# Side-chain swaps in an antibody Fv against GTP cyclohydrolase

The target is GTP cyclohydrolase from Oxalobacteraceae, possibly a single domain of it.

Target sequence: MFIISFTYTKSASEIDPLLTAHRQYLQEHFASGSFVMSGRKVPRNGGIILVDAMERADVEAIMQEDPYFIGDVATYEITEFVPSMTAEILSSFQPVKQN

Starting Fv, numbered sequentially along each chain: VH: QVQLVETGGGLVQPGGSLRLSCEASEILKNPYTDTWVRQAPGKGLEWVSLIGPYGSIYLSDSLKGRFTVSRDNSKNTMNLEMNSLRAGDTAVYYCARSWYVGFDGMSVWGQGTTVTVSS VL: AIQLTQSPSSLSASVGDRVTITCQATHDTYAEKNWYQQKPGKAPKLLIYDLDLLATGVPSRFSGSGFGTTFTFTISSLQPEDIATYFCHQDNDDTQIFGPGTKVEIK

A model of the two together, with the target as the first chain:
Amino acid sequence: MFIISFTYTKSASEIDPLLTAHRQYLQEHFASGSFVMSGRKVPRNGGIILVDAMERADVEAIMQEDPYFIGDVATYEITEFVPSMTAEILSSFQPVKQN
Amino acid sequence: QVQLVETGGGLVQPGGSLRLSCEASEILKNPYTDTWVRQAPGKGLEWVSLIGPYGSIYLSDSLKGRFTVSRDNSKNTMNLEMNSLRAGDTAVYYCARSWYVGFDGMSVWGQGTTVTVSS
Amino acid sequence: AIQLTQSPSSLSASVGDRVTITCQATHDTYAEKNWYQQKPGKAPKLLIYDLDLLATGVPSRFSGSGFGTTFTFTISSLQPEDIATYFCHQDNDDTQIFGPGTKVEIK
């Protein structure tokens, strides 16, 4: 699984016009199941997206669709992790043993 | 769905203390923020304090040292302890709840409880 | 510390008129920008959250817009039931602030 962490590099004046498009982008990937969870950072200087994908290249492609990426208003970091432990409601994301 | 009810308002003399309670109708405690907002007679809304979804507490700077806020999860309540009350603290006190799922604002409000500080 | 102002402080308009209220912040922030309606003797009611999203059950004649230090609230066709005071609001997760309110009346 992957974490996309983005941090604003522009003022709210440049980000706010992109907000509606950014929400639609999130909704599209929530609907497809690629996005598991998203939220704002505290303090409010960006956001985090939890991504269910197999390949880093797929996550990079999805990230580049973000209106905030296209508008160059944020910097992005991608972290891969293995969800070896989860709460029960998230157990479907645990790695399946292969035989 | 969720209902909020404030209690504990009343008449108090300057320098006195009151404890307000906000009780939610549902047991669910996360993910949401509970907020105290007050409104003096004929005035606008003033933020007092909040408790975040993971228990972080924030108070208005002007009220620190006199007011404290806490959450009792066993009673599904938020409490506001008001000390050293002044005439300027006379207001209707509302509790309100924000759901952090889907970027909601304060979508649930109580009916308010009135605090009157008079000599 | 951030402060909000609202323009106008009060207005009087006819049924069917377009009404616009402006909220101005002293600083550019990433805070969530919201709008509340309050009728006399009632608790506030959320109308608009996160700049331009309608709260559940809010009529489509209400809208929000803006960016940076300036954001606006619009009633496209004023109705008798819209007589209220309207408050802008910023939520920065650890602090909150309200504008002073705008009183809307029918002529």

All structures and effects on binding come from computational prediction and are plausible estimates rather than measurements.

## VL Y30->R

VL Y30->R is predicted to be severely damaging. In the starting design, this CDR-L1 tyrosine nestles among target Y8, S11, A12, I15, R44 and N45 and hydrogen-bonds to the backbone of target K10. The arginine candidate cannot be placed reliably on the target. A flexible, charged chain is probably a poor substitute for a flat ring in this partly hydrophobic site, especially beside target R44.

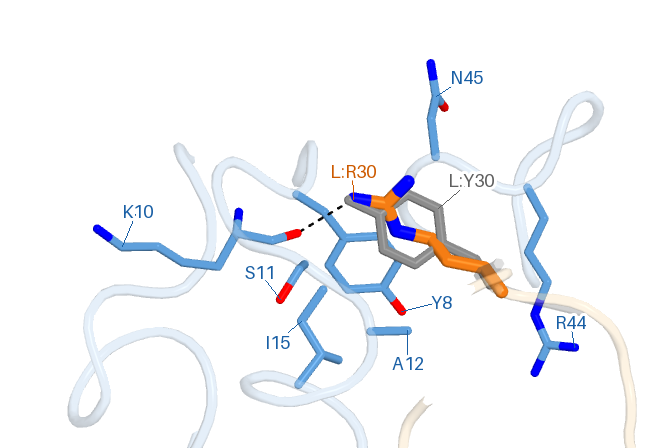
VL Y30->R beside target Y8, K10, I15 and R44, with the old side chain in gray, the new one in orange and target residues in blue. Each close-up shows one of several predicted models, with close polar atoms joined by dashes; the text counts only contacts that most of the models share.

## VL N92->F

The swap VL N92->F is predicted to be tolerated, with no clear gain. Asparagine and phenylalanine alike only graze target R44, so this CDR-L3 position seems to offer a ring little surface to cover. The starting design remains the running best.

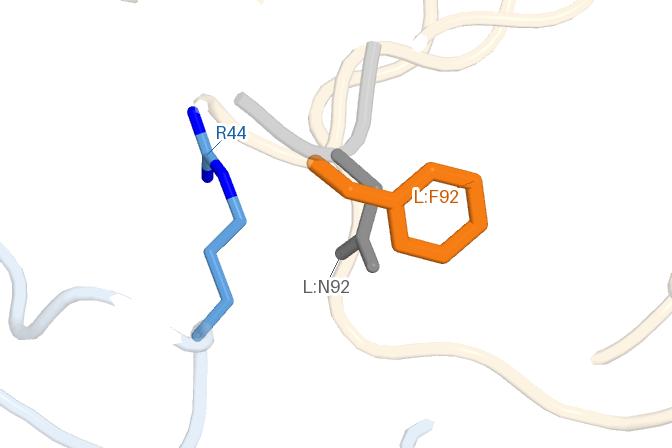
VL N92->F near target R44.

## VL Y30->F

With VL Y30->F, the predicted effect is negative, though milder than with arginine. Phenylalanine keeps the ring and lacks only the hydroxyl, the likely donor of the hydrogen bond to the target K10 backbone. The model again finds no dependable binding mode, which suggests that the site needs the polar tip as well as the ring.

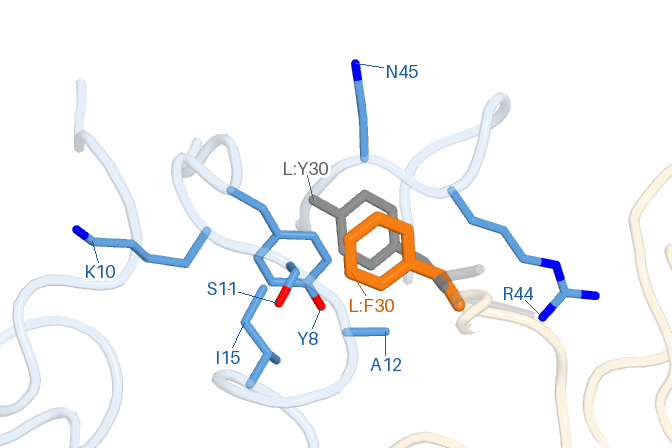
VL Y30->F among target Y8, K10, S11, A12, I15, R44 and N45.

## VL L53->F

VL L53->F underperforms the running best in silico by a wide margin. The CDR-L2 leucine rests against target R23, a helix residue that also forms salt bridges with VL D50 and D52. With phenylalanine, the placement of the Fv becomes uncertain. The larger, rigid ring may crowd this arrangement.

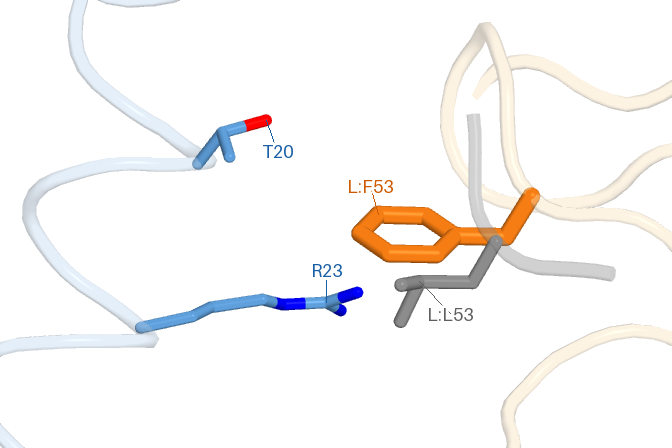
VL L53->F next to target T20 and R23.

## VH Y100->R / VL L53->F / VL D91->S / VL D93->N

Together, VH Y100->R / VL L53->F / VL D91->S / VL D93->N are predicted to be highly damaging. In the running best, VH Y100 has no persistent target contact, VL D91 makes a backbone hydrogen bond with target R44, and VL D93 forms salt bridges with target R40 and R44. No trustworthy complex emerges after the swaps.

Removing acidic groups near these arginines is plausibly costly. However, VL L53->F is very unfavorable alone, so the other swaps cannot be judged from this candidate.

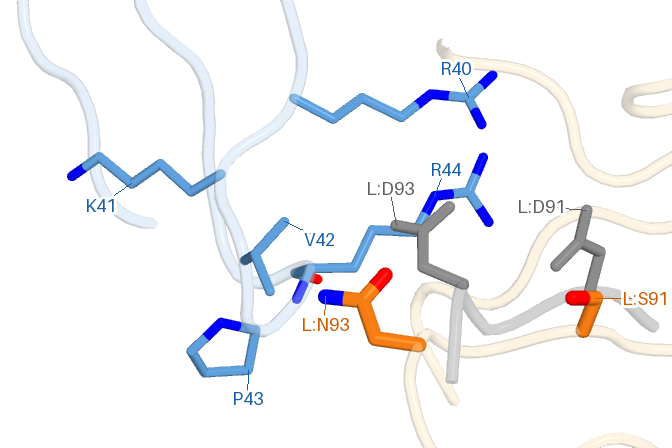
VL D91->S / VL D93->N beside the target stretch from R40 to R44.

## VH Y100->G

On its own, VH Y100->G is predicted to be neutral. Neither tyrosine nor glycine holds a lasting target contact at this CDR-H3 position, consistent with the ring being dispensable in this design. The swap is not carried forward.

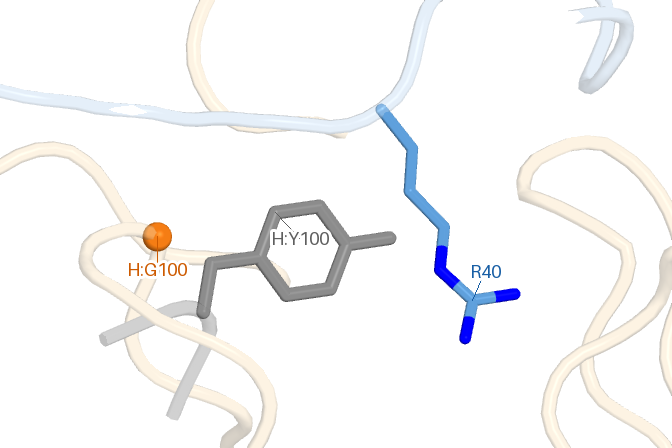
VH Y100->G in the vicinity of target R40.

## VH S98->D

VH S98->D is predicted to be advantageous and gives a new running best. The position lies in CDR-H3, and neither serine nor aspartate engages the target consistently. The contacts do not explain the gain, although an indirect effect on loop shape or overall charge is possible.

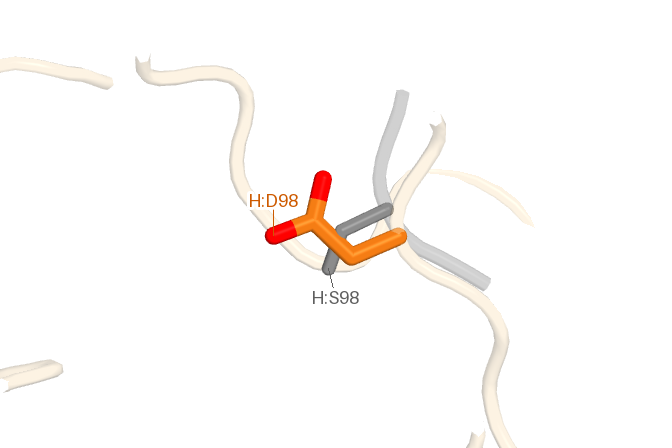
VH S98->D, with no target residue close enough to be drawn.

## VL L51->N

For VL L51->N, the predicted effect is strongly negative. This CDR-L2 leucine makes a hydrophobic contact with L19 on the target helix, and the asparagine candidate yields no reliable complex. An amide of similar size probably gives up water at this spot without gaining a polar partner in return.

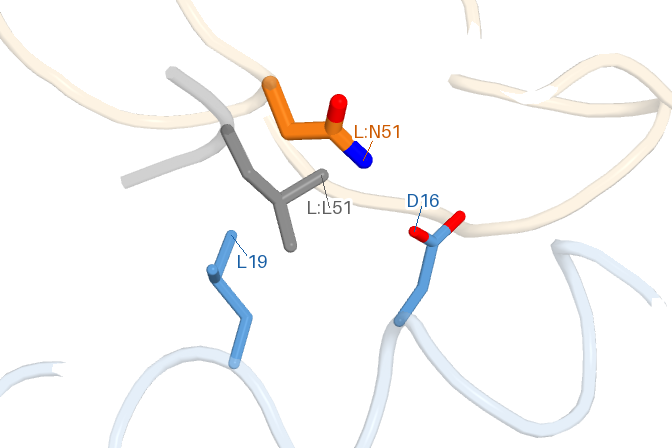
VL L51->N facing target D16 and L19.

## VL D52->N

VL D52->N outperforms the running best in silico and is carried forward alongside VH S98->D. The aspartate hydrogen-bonds to target T20 and forms a salt bridge with target R23, whereas the asparagine hydrogen-bonds to both. Since VL D50 also pairs with target R23, a neutral polar group may suffice here. The contacts alone do not show why it is preferred.

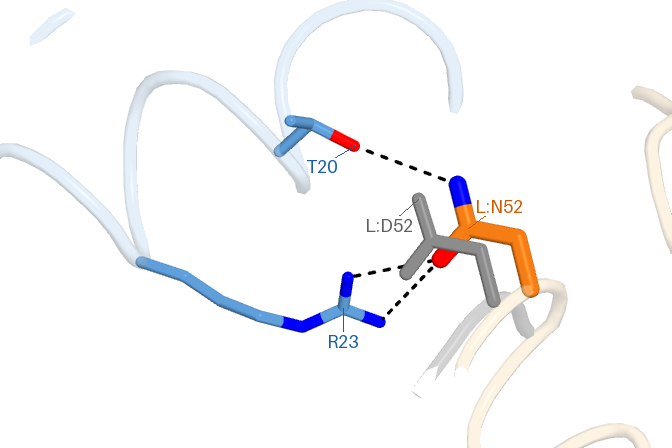
VL D52->N with target T20 and R23.

## VH Y54->F / VH M106->T / VL D28->E / VL N52->D

The combination VH Y54->F / VH M106->T / VL D28->E / VL N52->D is predicted to be advantageous and becomes the running best. In CDR-L1, the longer VL E28 keeps the aspartate's hydrogen bonds to target S11 and S13 and to the backbone of A12 and S13, while its close packing shifts from A12 to S13. VL D52, the starting residue, restores the salt bridge with target R23.

VH positions 54 (CDR-H2) and 106 (CDR-H3) make no stable target contact before or after. Elsewhere, VH F103 gains a contact with target F30, and VH Y100 loses a hydrogen bond to target R40 that is present in the preceding running best. The new aromatic contact may contribute, but no individual swap can be credited.

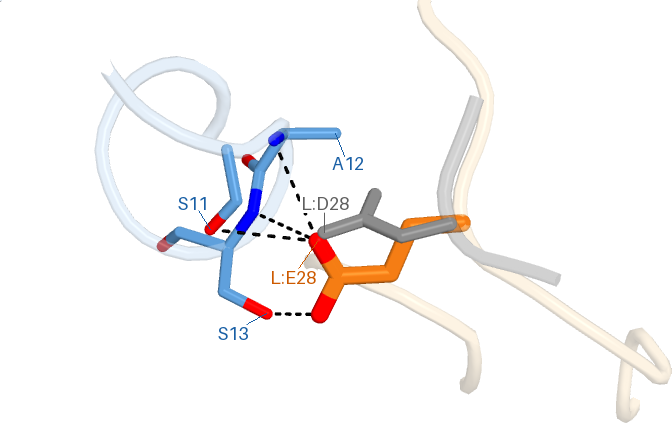
VL D28->E at target S11, A12 and S13.

## VH F103->L / VL Y30->K / VL L53->Y / VL D93->Y

VH F103->L / VL Y30->K / VL L53->Y / VL D93->Y falls far below the running best in silico. VL K30 still bonds to the target K10 backbone and touches target Y8 and I15, but it loses the tyrosine's contacts with S11, A12 and R44. VL Y93 lies against target V42 and gives up the salt bridges with R40 and R44.

VH L103 stays on target Q27 and F30, and VL Y53 remains on target R23 while adding a hydrogen bond to Q27. VL E32 picks up a salt bridge with target R40, and VL E28 touches target A12 but loses its bond to S11. The losses at VL 30 and 93 are the likeliest causes, though neither is isolated.

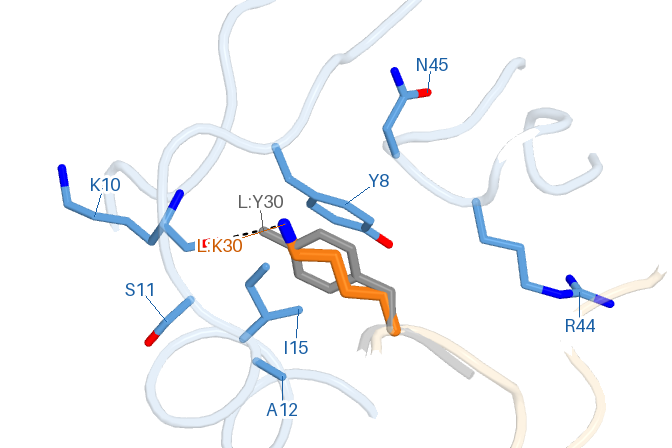
VL Y30->K in the site lined by target Y8, K10, S11, A12, I15, R44 and N45.

## VL D50->S / VL L53->N / VL N92->R / VL D93->N

The predicted effect of VL D50->S / VL L53->N / VL N92->R / VL D93->N is sharply negative. The swaps remove the charges that pair VL D50 with target R23 and VL D93 with target R40 and R44. They also make the leucine beside target R23 polar and put a positive charge near target R44. The model cannot settle on a complex. Poorer charge complementarity is a reasonable inference, but the share of each swap is unknown.

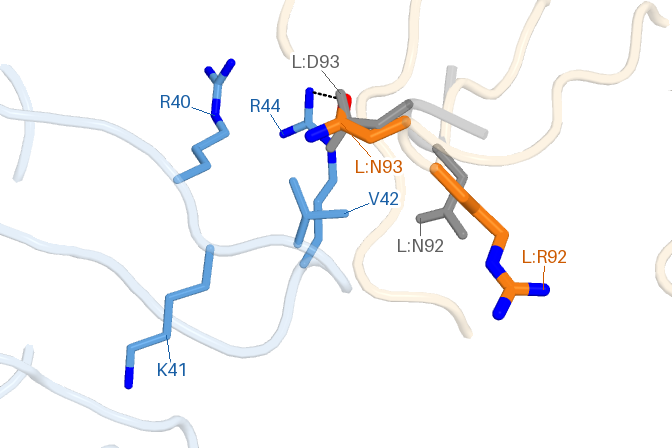
VL N92->R / VL D93->N near target R40, K41, V42 and R44.

## VH G52->A / VH F54->Y / VH T106->M / VL E28->D

VH G52->A / VH F54->Y / VH T106->M / VL E28->D is predicted to be very damaging. It reverses three retained swaps and adds a methyl group in CDR-H2. None of the swapped VH positions has a lasting target contact in either design.

VL D28 keeps hydrogen bonds to target S11 and the A12 backbone and leans on A12, but no longer bonds to S13. VH F103 loses its contact with target F30, while VL E32 and K33 regain the starting design's salt bridges with target R44 and D16, respectively. The lost contacts may matter, as may a change in loop shape from the alanine, and this candidate cannot separate these effects.

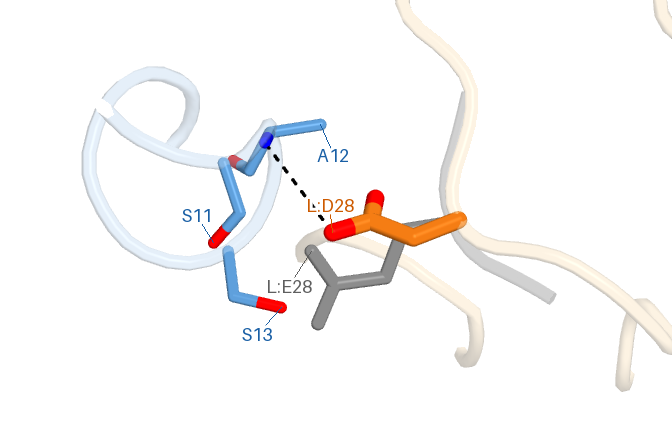
VL E28->D beside target S11, A12 and S13.

## VL N92->E

VL N92->E performs about as well as the running best in silico and is not kept. Like asparagine, glutamate merely brushes target R44, and it forms no salt bridge. Proximity to an arginine is apparently not enough for an acid to help.

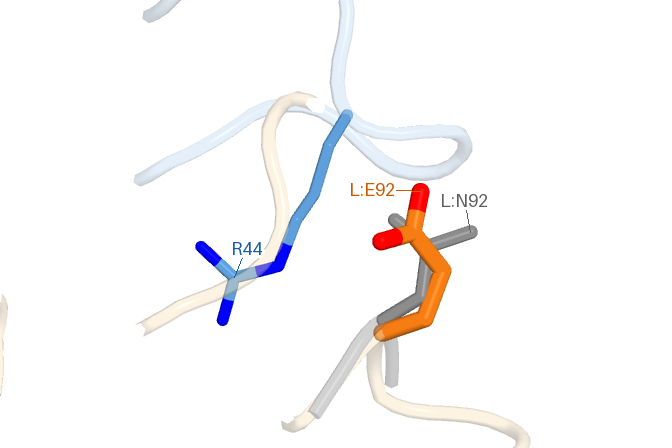
VL N92->E close to target R44.

## VL L53->P

The swap VL L53->P is predicted to be tolerated, leaving the running best unchanged. Proline preserves the leucine's contact with target R23, and VL E32 gains a salt bridge with target R44 without a clear overall benefit. Set against the phenylalanine result, this suggests that the position suits a compact aliphatic side chain.

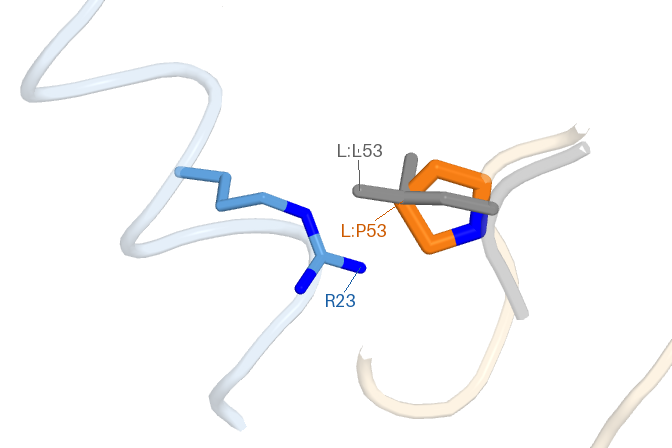
VL L53->P against target R23.

## The final design and the target's preferences

The best design overall carries VH Y54->F / VH S98->D / VH M106->T / VL D28->E. It far outperforms the starting design in silico, and its interface is modelled with confidence.

Final sequence: VH: QVQLVETGGGLVQPGGSLRLSCEASEILKNPYTDTWVRQAPGKGLEWVSLIGPFGSIYLSDSLKGRFTVSRDNSKNTMNLEMNSLRAGDTAVYYCARDWYVGFDGTSVWGQGTTVTVSS VL: AIQLTQSPSSLSASVGDRVTITCQATHETYAEKNWYQQKPGKAPKLLIYDLDLLATGVPSRFSGSGFGTTFTFTISSLQPEDIATYFCHQDNDDTQIFGPGTKVEIK

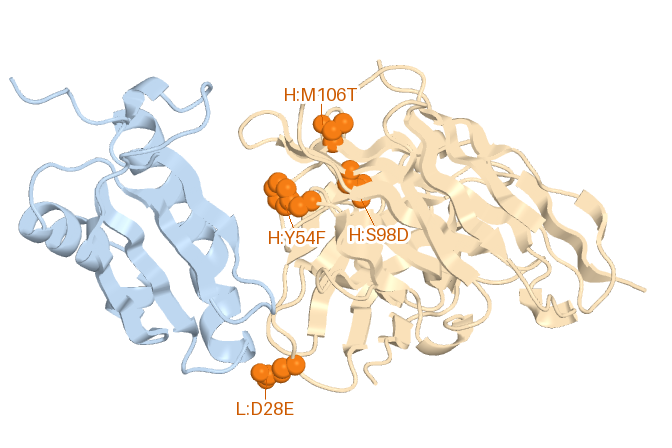
The final complex, with the target in pale blue, the Fv in pale orange and the side chains that differ from the start as orange spheres.

The predictions favor an interface carried mainly by VL. The firmest preferences are tyrosine at VL 30, offering a ring to target Y8 and I15 and a hydrogen bond to the K10 backbone, and hydrophobic leucine at VL 51 against target L19. Beside target R23, VL 53 suits leucine or proline, and VL 52 accepts aspartate or asparagine.

Acids at VL 50, for target R23, and VL 93, for target R40 and R44, also appear favored, although they are only replaced in combinations. Similarly qualified evidence supports glutamate at VL 28 for target S11 to S13 and phenylalanine at VH 103 for target Q27 and F30. Framework VL F67 and G68 meet the helix around target D16 but are untested. Away from direct contact, aspartate is preferred to serine at VH 98, while the peripheral VL 92 accepts phenylalanine or glutamate without benefit.

The predictions argue against replacing VL Y30, even with phenylalanine, making VL 51 polar, placing a bulky ring at VL 53, or stripping several acids at once from the surface that faces the target's arginines.